The target is UPF0122 protein ACL_0348 from Acholeplasmataceae: MENLEKTEYLNTLYSFYSELLTDKQQAYYTNYYHMDLTLQEIADIFDVSRNAVHTQLKNVEQILNNFEAKLKLVETSQKRSKLLDQLESTKDLKYIDELRKLDE

The starting binder is a 120-residue nanobody: EVQLVESGGGLVQPGGSLTLSCAASGFTINTPIAAWYRQAPGKKRELVAGINQDGSAIYDDSVKGRFTISRDNAKNSVYLQMNSLRAEDTAVYYCARLPIRSLGKPGKVWGQGTLVTVSS

In silico complex, binder last:
Amino acid sequence: MENLEKTEYLNTLYSFYSELLTDKQQAYYTNYYHMDLTLQEIADIFDVSRNAVHTQLKNVEQILNNFEAKLKLVETSQKRSKLLDQLESTKDLKYIDELRKLDE
Amino acid sequence: EVQLVESGGGLVQPGGSLTLSCAASGFTINTPIAAWYRQAPGKKRELVAGINQDGSAIYDDSVKGRFTISRDNAKNSVYLQMNSLRAEDTAVYYCARLPIRSLGKPGKVWGQGTLVTVSS
């Protein structure tokens, strides 16, 4: 459960921030998290050790988290979604003002 | 179609300053991050700075404290203020707009580049 939730969150970060990663960082991430390759299979592809692959994956995870800490695109997307849900359920037009404030 | 045009490059002495500008036309709503990249001769293109629509920014460590990215959403323009320039900052600077991959949009949109040369 914890690993599934972590993977889902990382994939969300990746969907927002992948274009800020280098091509190599993208390849490590996608081979592991999207293609379900093992560390050894990825190590064989990049001609490095399994430990180097593990280190690179942890570095990419930290970089993605750091991007969110500074740019907050996921947080803003979640706030927008909640405001839209509240507008839909309450029909209170004050939520239109709240939505506009997110783009300031 | 989005088109990006950089300007402001030139020759400058070490310690000098330049401001780069990037004007966009044909804006798309699915590129929330604007960025500056640079490519020195014989090197890969590398990220210099990025900025979201509310002005929150990230910087490569090599330029922190010397470069400032900013944007003017009304003019659909992005700027890079470069201070305390060093010889290693010599590169072609590219403006880019970065899509969110989950929306199935094309990859990065690039400008043509503007050359910055830092030399005595």

Numbering is sequential along each chain and follows no antibody scheme. The site spans two largely helical stretches of the target, one bearing S15, F16, E19 and L20, the other F67, K70, L71 and L73. The nanobody meets this mix of hydrophobic and polar residues with its three binding loops, CDR1 to CDR3, and part of its framework.

All structures and binding outcomes here are computed rather than measured. Each design edits the template, meaning the best sequence so far.

## Design 1: I58→M/P99→F

Binder I58 in CDR2 rests against target L20, F67, K70 and L71, while P99 in CDR3 grazes target E19. Does I58→M/P99→F make a better predicted binder?

Result: No, a worse one. No reliable binding pose emerges, so the new contacts are unknown, and neither edit can be blamed alone.

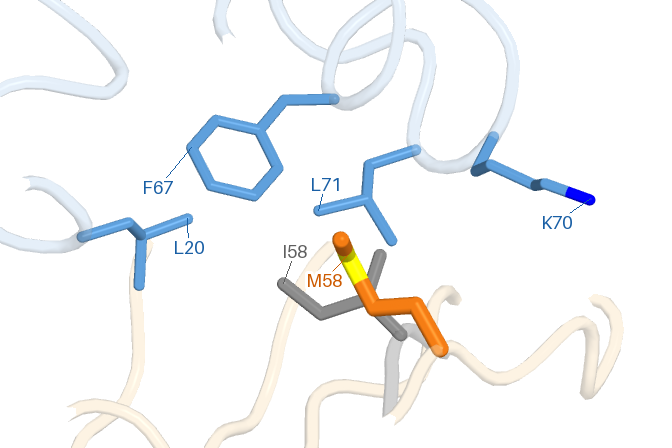
I58→M is shown with target L20, F67, K70 and L71, with the old side chain gray, the new one orange and target residues blue. Dashes in these pictures mark polar contacts in a single prediction; some don't hold up in repeat predictions, and the text doesn't count them.

## Design 2: N52→F

Binder N52 in CDR2 hydrogen-bonds to the backbone of target L71. Is the N52→F variant predicted to outperform the template?

Result: No, it underperforms, and its placement is uncertain. Phenylalanine's side chain cannot form that hydrogen bond, which may explain the loss.

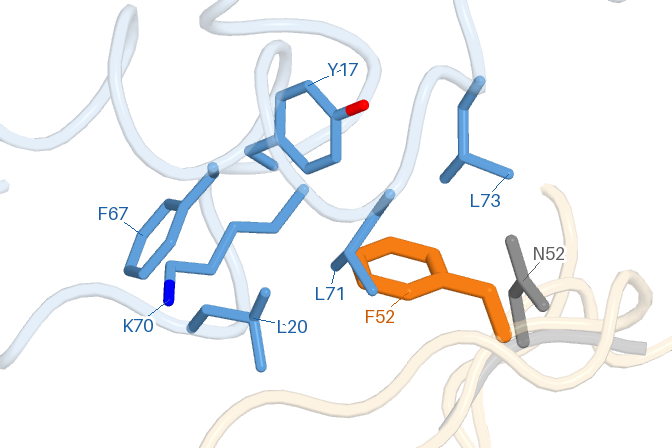
N52→F is overlaid on the template's pose, near target Y17, L20, F67, K70, L71 and L73.

## Design 3: N52→V

A much smaller hydrophobic residue now replaces the same link to target L71. Gain, loss or no change in predicted binding from N52→V?

Result: Loss, again without a dependable pose. Since both large and small nonpolar replacements fall short, the polar amide is probably what matters.

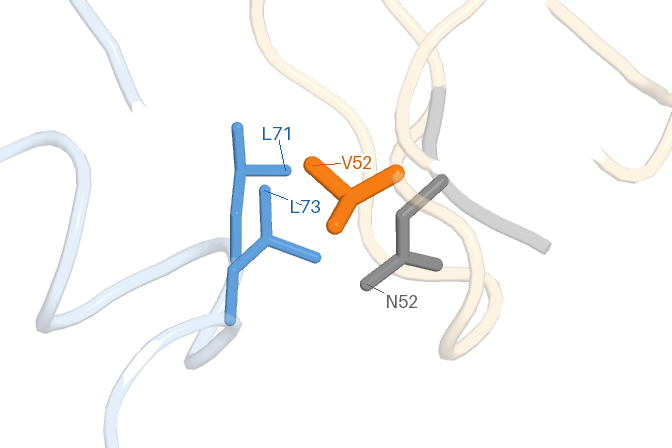
N52→V is overlaid on the template's pose, near target L71 and L73.

## Design 4: P32→E/K108→L

Binder P32 in CDR1 lies against target L73. K108 in CDR3 lies along target E19, forming a salt bridge and a hydrogen bond to its backbone. Does predicted binding go down after P32→E/K108→L?

Result: Yes, it goes down, leaving no convincing pose. Leucine cannot replace lysine's polar contacts, and glutamate puts charge beside a hydrophobic residue. Either could be responsible.

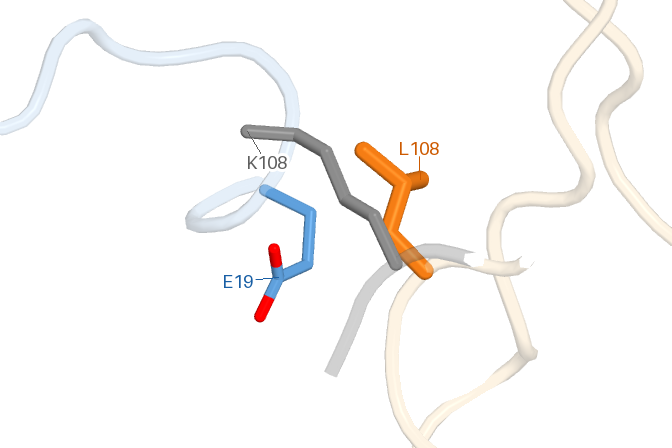
K108→L is shown with target E19.

## Design 5: N52→F/S102→Y

Binder N52 bonds to target L71, while S102 in CDR3 only brushes target S15. Were the binder to carry N52→F/S102→Y, how would it be expected to fare?

Result: Likely worse than the template. The pose is unresolved, and the added tyrosine does not rescue N52→F.

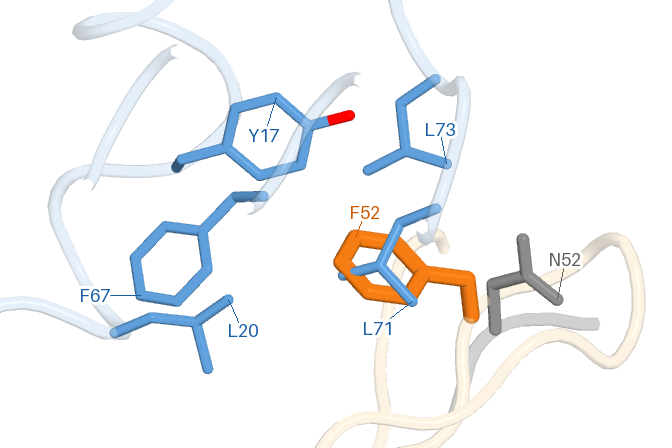
N52→F is overlaid on the template's pose, near target Y17, L20, F67, L71 and L73.

## Design 6: D54→F/I58→W

In CDR2, binder D54 just reaches target E104, and binder I58 contacts target L20, F67, K70 and L71. Does D54→F/I58→W make a better predicted binder?

Result: Yes, it does, and this becomes the template. Binder F54 meets target L102, while binder W58 covers target N66, F67, K70 and L71.

The pose also shifts. Binder Q53 gains a hydrogen bond to the backbone of target L102, framework L47 reaches target F67, and binder I33 trades target Y17 and L20 for L71. The backbone hydrogen bond between binder R101 and target S15 disappears. Broader aromatic packing may help, as may removing an acid near target E104, but the edits' contributions cannot be separated.

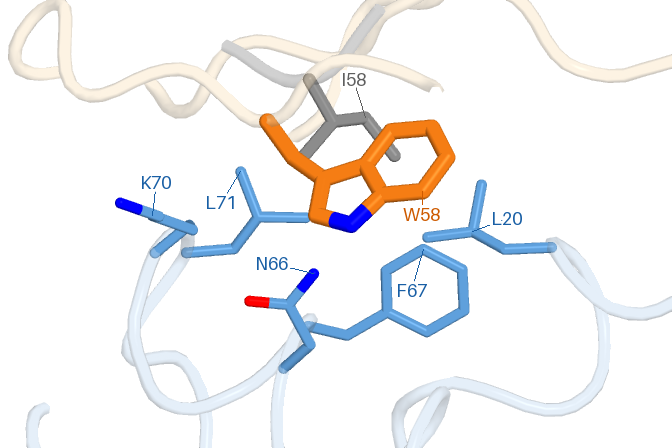
I58→W is shown with target L20, N66, F67, K70 and L71.

## Design 7: W58→G

Binder W58 spreads across target N66, F67, K70 and L71. Is the W58→G variant predicted to outperform the template?

Result: No, it underperforms by a wide margin and has no reliable pose. Removing the whole side chain probably strips away a central packing surface.

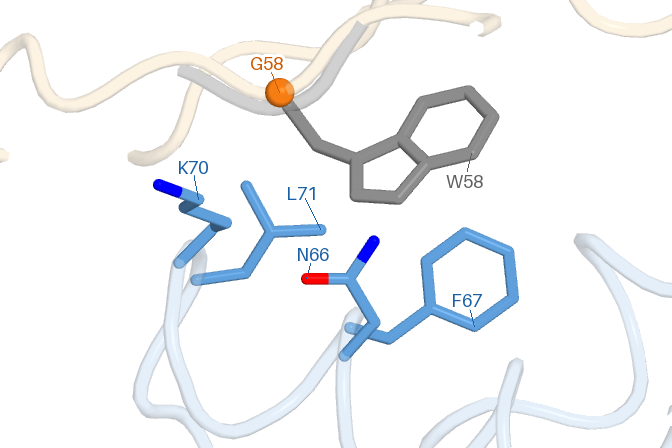
W58→G is overlaid on the template's pose, near target N66, F67, K70 and L71.

## Design 8: S56→T

Binder S56 in CDR2 makes only glancing contact with target K70 and L71. Gain, loss or no change in predicted binding from S56→T?

Result: A large loss, with no trustworthy pose. Serine's light contacts do not explain this. Perhaps threonine's branch next to the backbone disturbs the loop.

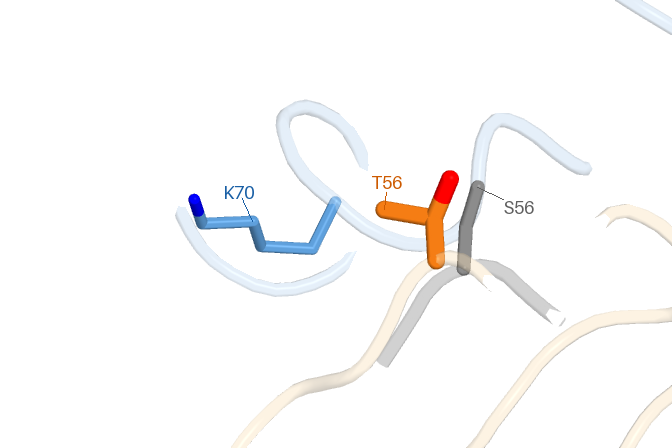
S56→T is shown with target K70.

## Design 9: I33→W

Binder I33 in CDR1 nestles against target L71 and L73. Does predicted binding go down after I33→W?

Result: Yes, it drops steeply, and the binder cannot be placed with confidence. Tryptophan is probably too bulky for the space beside these leucines.

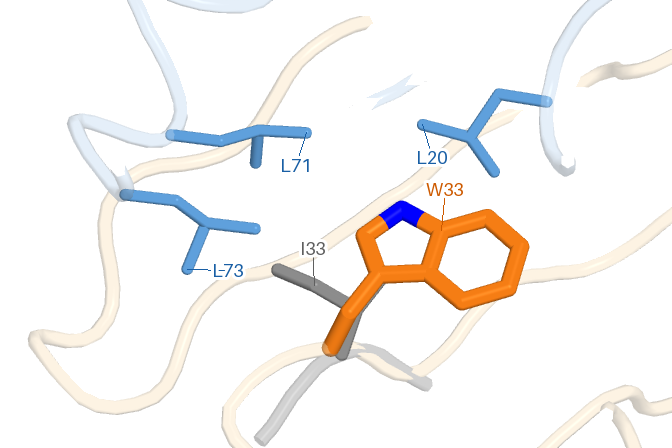
I33→W is overlaid on the template's pose, near target L20, L71 and L73.

## Design 10: Q53→R/R101→S

Binder Q53 in CDR2 hydrogen-bonds to the backbone of target L102. R101 in CDR3 now rests on target S15 and F16, with a hydrogen bond to the serine. How would a binder carrying Q53→R/R101→S be expected to fare?

Result: Likely far worse than the template. No clear pose emerges. Arginine may fit poorly at 53, or serine may be too short at 101, but the pair leaves this open.

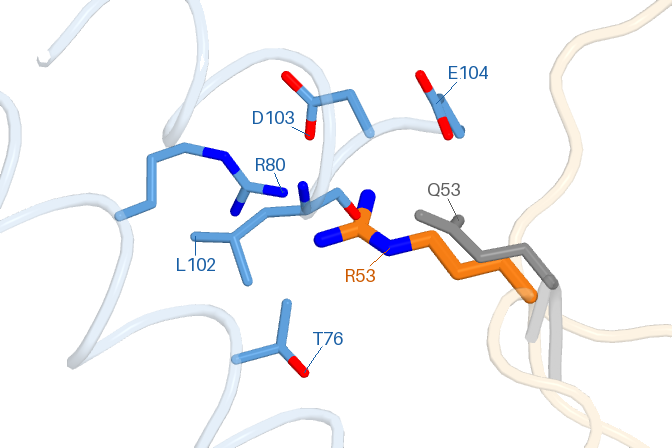
Q53→R is overlaid on the template's pose, near target T76, R80, L102, D103 and E104.

## Design 11: K108→Q

Binder K108 leans on target E19 and hydrogen-bonds to its backbone. Does K108→Q make a better predicted binder?

Result: No, a worse one. The glutamine only skims target E19 and L20, and the hydrogen bond is gone. Lysine's reach and positive charge seem better suited to this acidic spot.

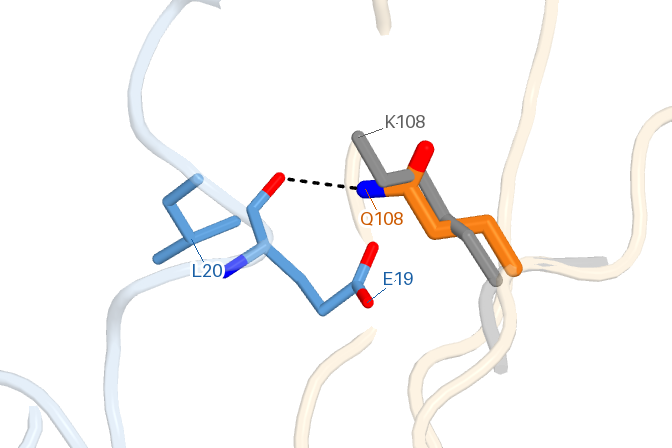
K108→Q is shown with target E19 and L20.

## Design 12: S56→T/S102→V

Binder S56 lightly touches target K70 and L71, while binder S102 now has no consistent target contact. Is the S56→T/S102→V variant predicted to outperform the template?

Result: No, it falls far behind, with its pose uncertain. S56→T alone also causes a large loss, so threonine is the likely cause.

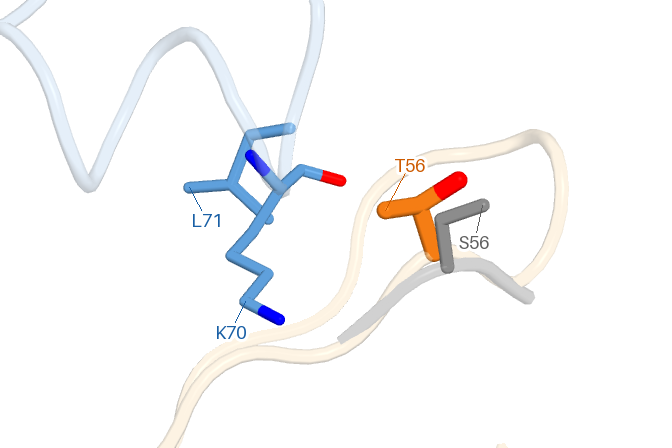
S56→T is overlaid on the template's pose, near target K70 and L71.

## Design 13: I33→L/A57→T

Binder I33 contacts target L71 and L73, and A57 in CDR2 grazes target K70 and L71. Gain, loss or no change in predicted binding from I33→L/A57→T?

Result: Loss. Binder L33 keeps target L71 but exchanges L73 for L20, and binder R101 stops packing against target F16. Binder T57 makes the same faint contacts as alanine. Altered packing at 33 is a plausible cause, though the threonine cannot be ruled out.

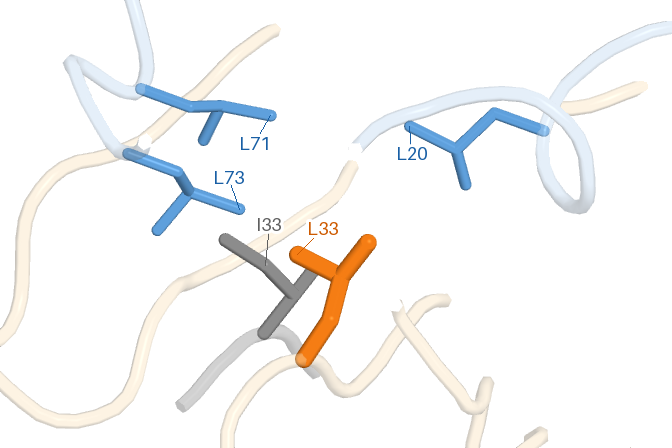
I33→L is shown with target L20, L71 and L73.

## Design 14: W58→D

The rings of binder W58 cover target N66, F67, K70 and L71. Does predicted binding go down after W58→D?

Result: Yes, sharply, and no dependable pose remains. Aspartate could in principle pair with target K70, but like glycine it lacks the broad nonpolar surface this patch appears to need.

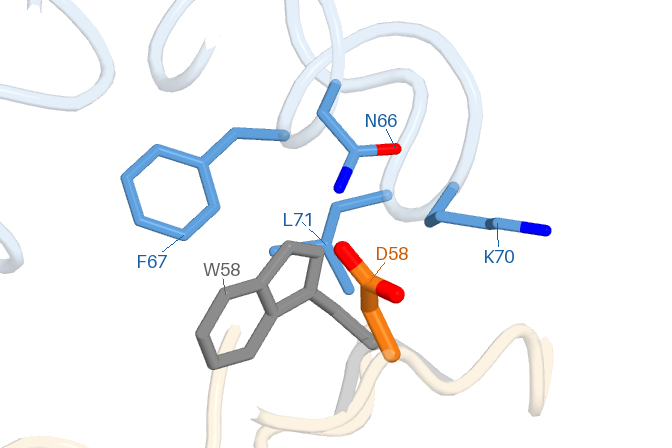
W58→D is overlaid on the template's pose, near target N66, F67, K70 and L71.

## Design 15: L98→I

Binder L98 in CDR3 sits against target L20. Were the binder to carry L98→I, how would it be expected to fare?

Result: Likely better than the template, so the edit is carried forward. The isoleucine still contacts target L20, while hydrogen bonds are lost from framework Y37 to the backbone of target E19 and from binder R101 to target S15. These contacts do not explain the gain, though isoleucine's shape may suit the loop better.

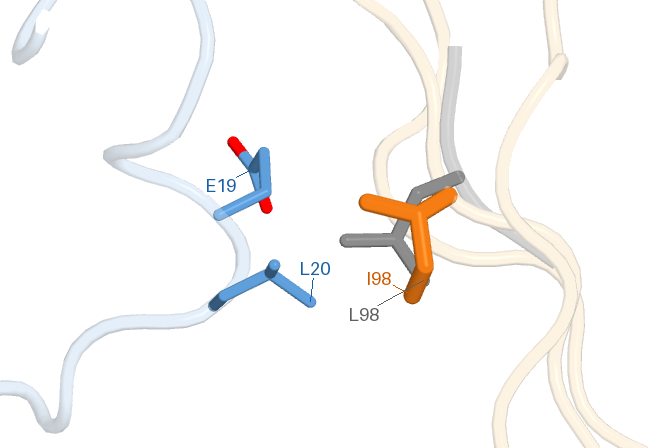
L98→I is shown with target E19 and L20.

## Design 16: S56→D

Binder S56 still only brushes target K70 and L71. Does S56→D make a better predicted binder?

Result: Yes, it does, and the edit is kept. The aspartate rests against target K72 and forms a salt bridge with it. Charge pairing probably provides the gain, and unlike threonine, aspartate has no branch next to the backbone.

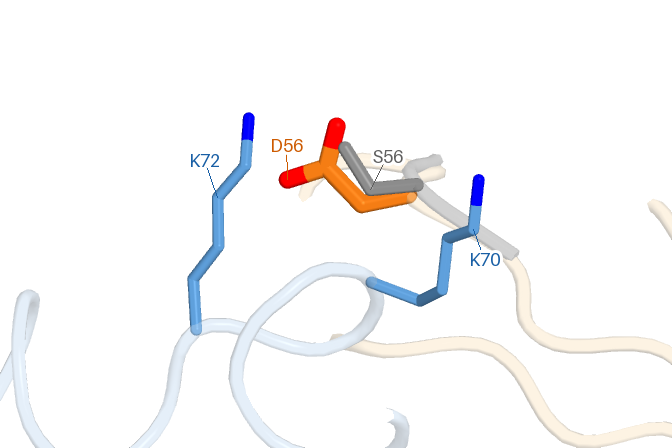
S56→D is shown with target K70 and K72.

## What this target wants

The best design overall is Design 16: EVQLVESGGGLVQPGGSLTLSCAASGFTINTPIAAWYRQAPGKKRELVAGINQFGDAWYDDSVKGRFTISRDNAKNSVYLQMNSLRAEDTAVYYCARIPIRSLGKPGKVWGQGTLVTVSS

It carries D54→F/S56→D/I58→W/L98→I and is predicted to bind far better than the start, with moderate confidence in the modelled interface.

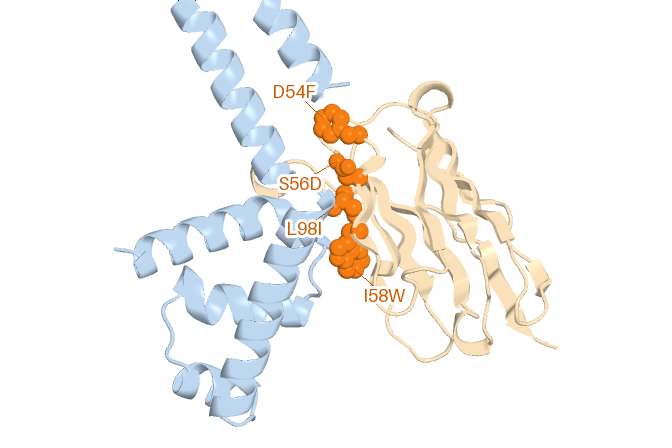
The final complex is shown with the target pale blue, the binder pale orange and the side chains that differ from the start as orange spheres.

The predictions favor a CDR2 that combines aromatic packing with well-placed polar groups. Tryptophan at binder position 58 covers target N66, F67, K70 and L71, and the phenylalanine introduced alongside it at 54 meets target T76 and L102. Binder N52 and Q53 offer amides to the target backbone at L71 and L102, while an aspartate at 56 pairs with target K72.

Around this core, they favor modestly sized hydrophobic residues: binder P32 and I33 at target L73, framework L47 at target L20 and F67, binder I98 at target E19 and L20, and binder I100 at target F16. A long, positive lysine at binder position 108 suits target E19.

On the binder, the predictions argue against nonpolar replacements at 52, tiny or acidic residues at 58, threonine at 56, tryptophan's bulk at 33 and a shorter, neutral side chain at 108.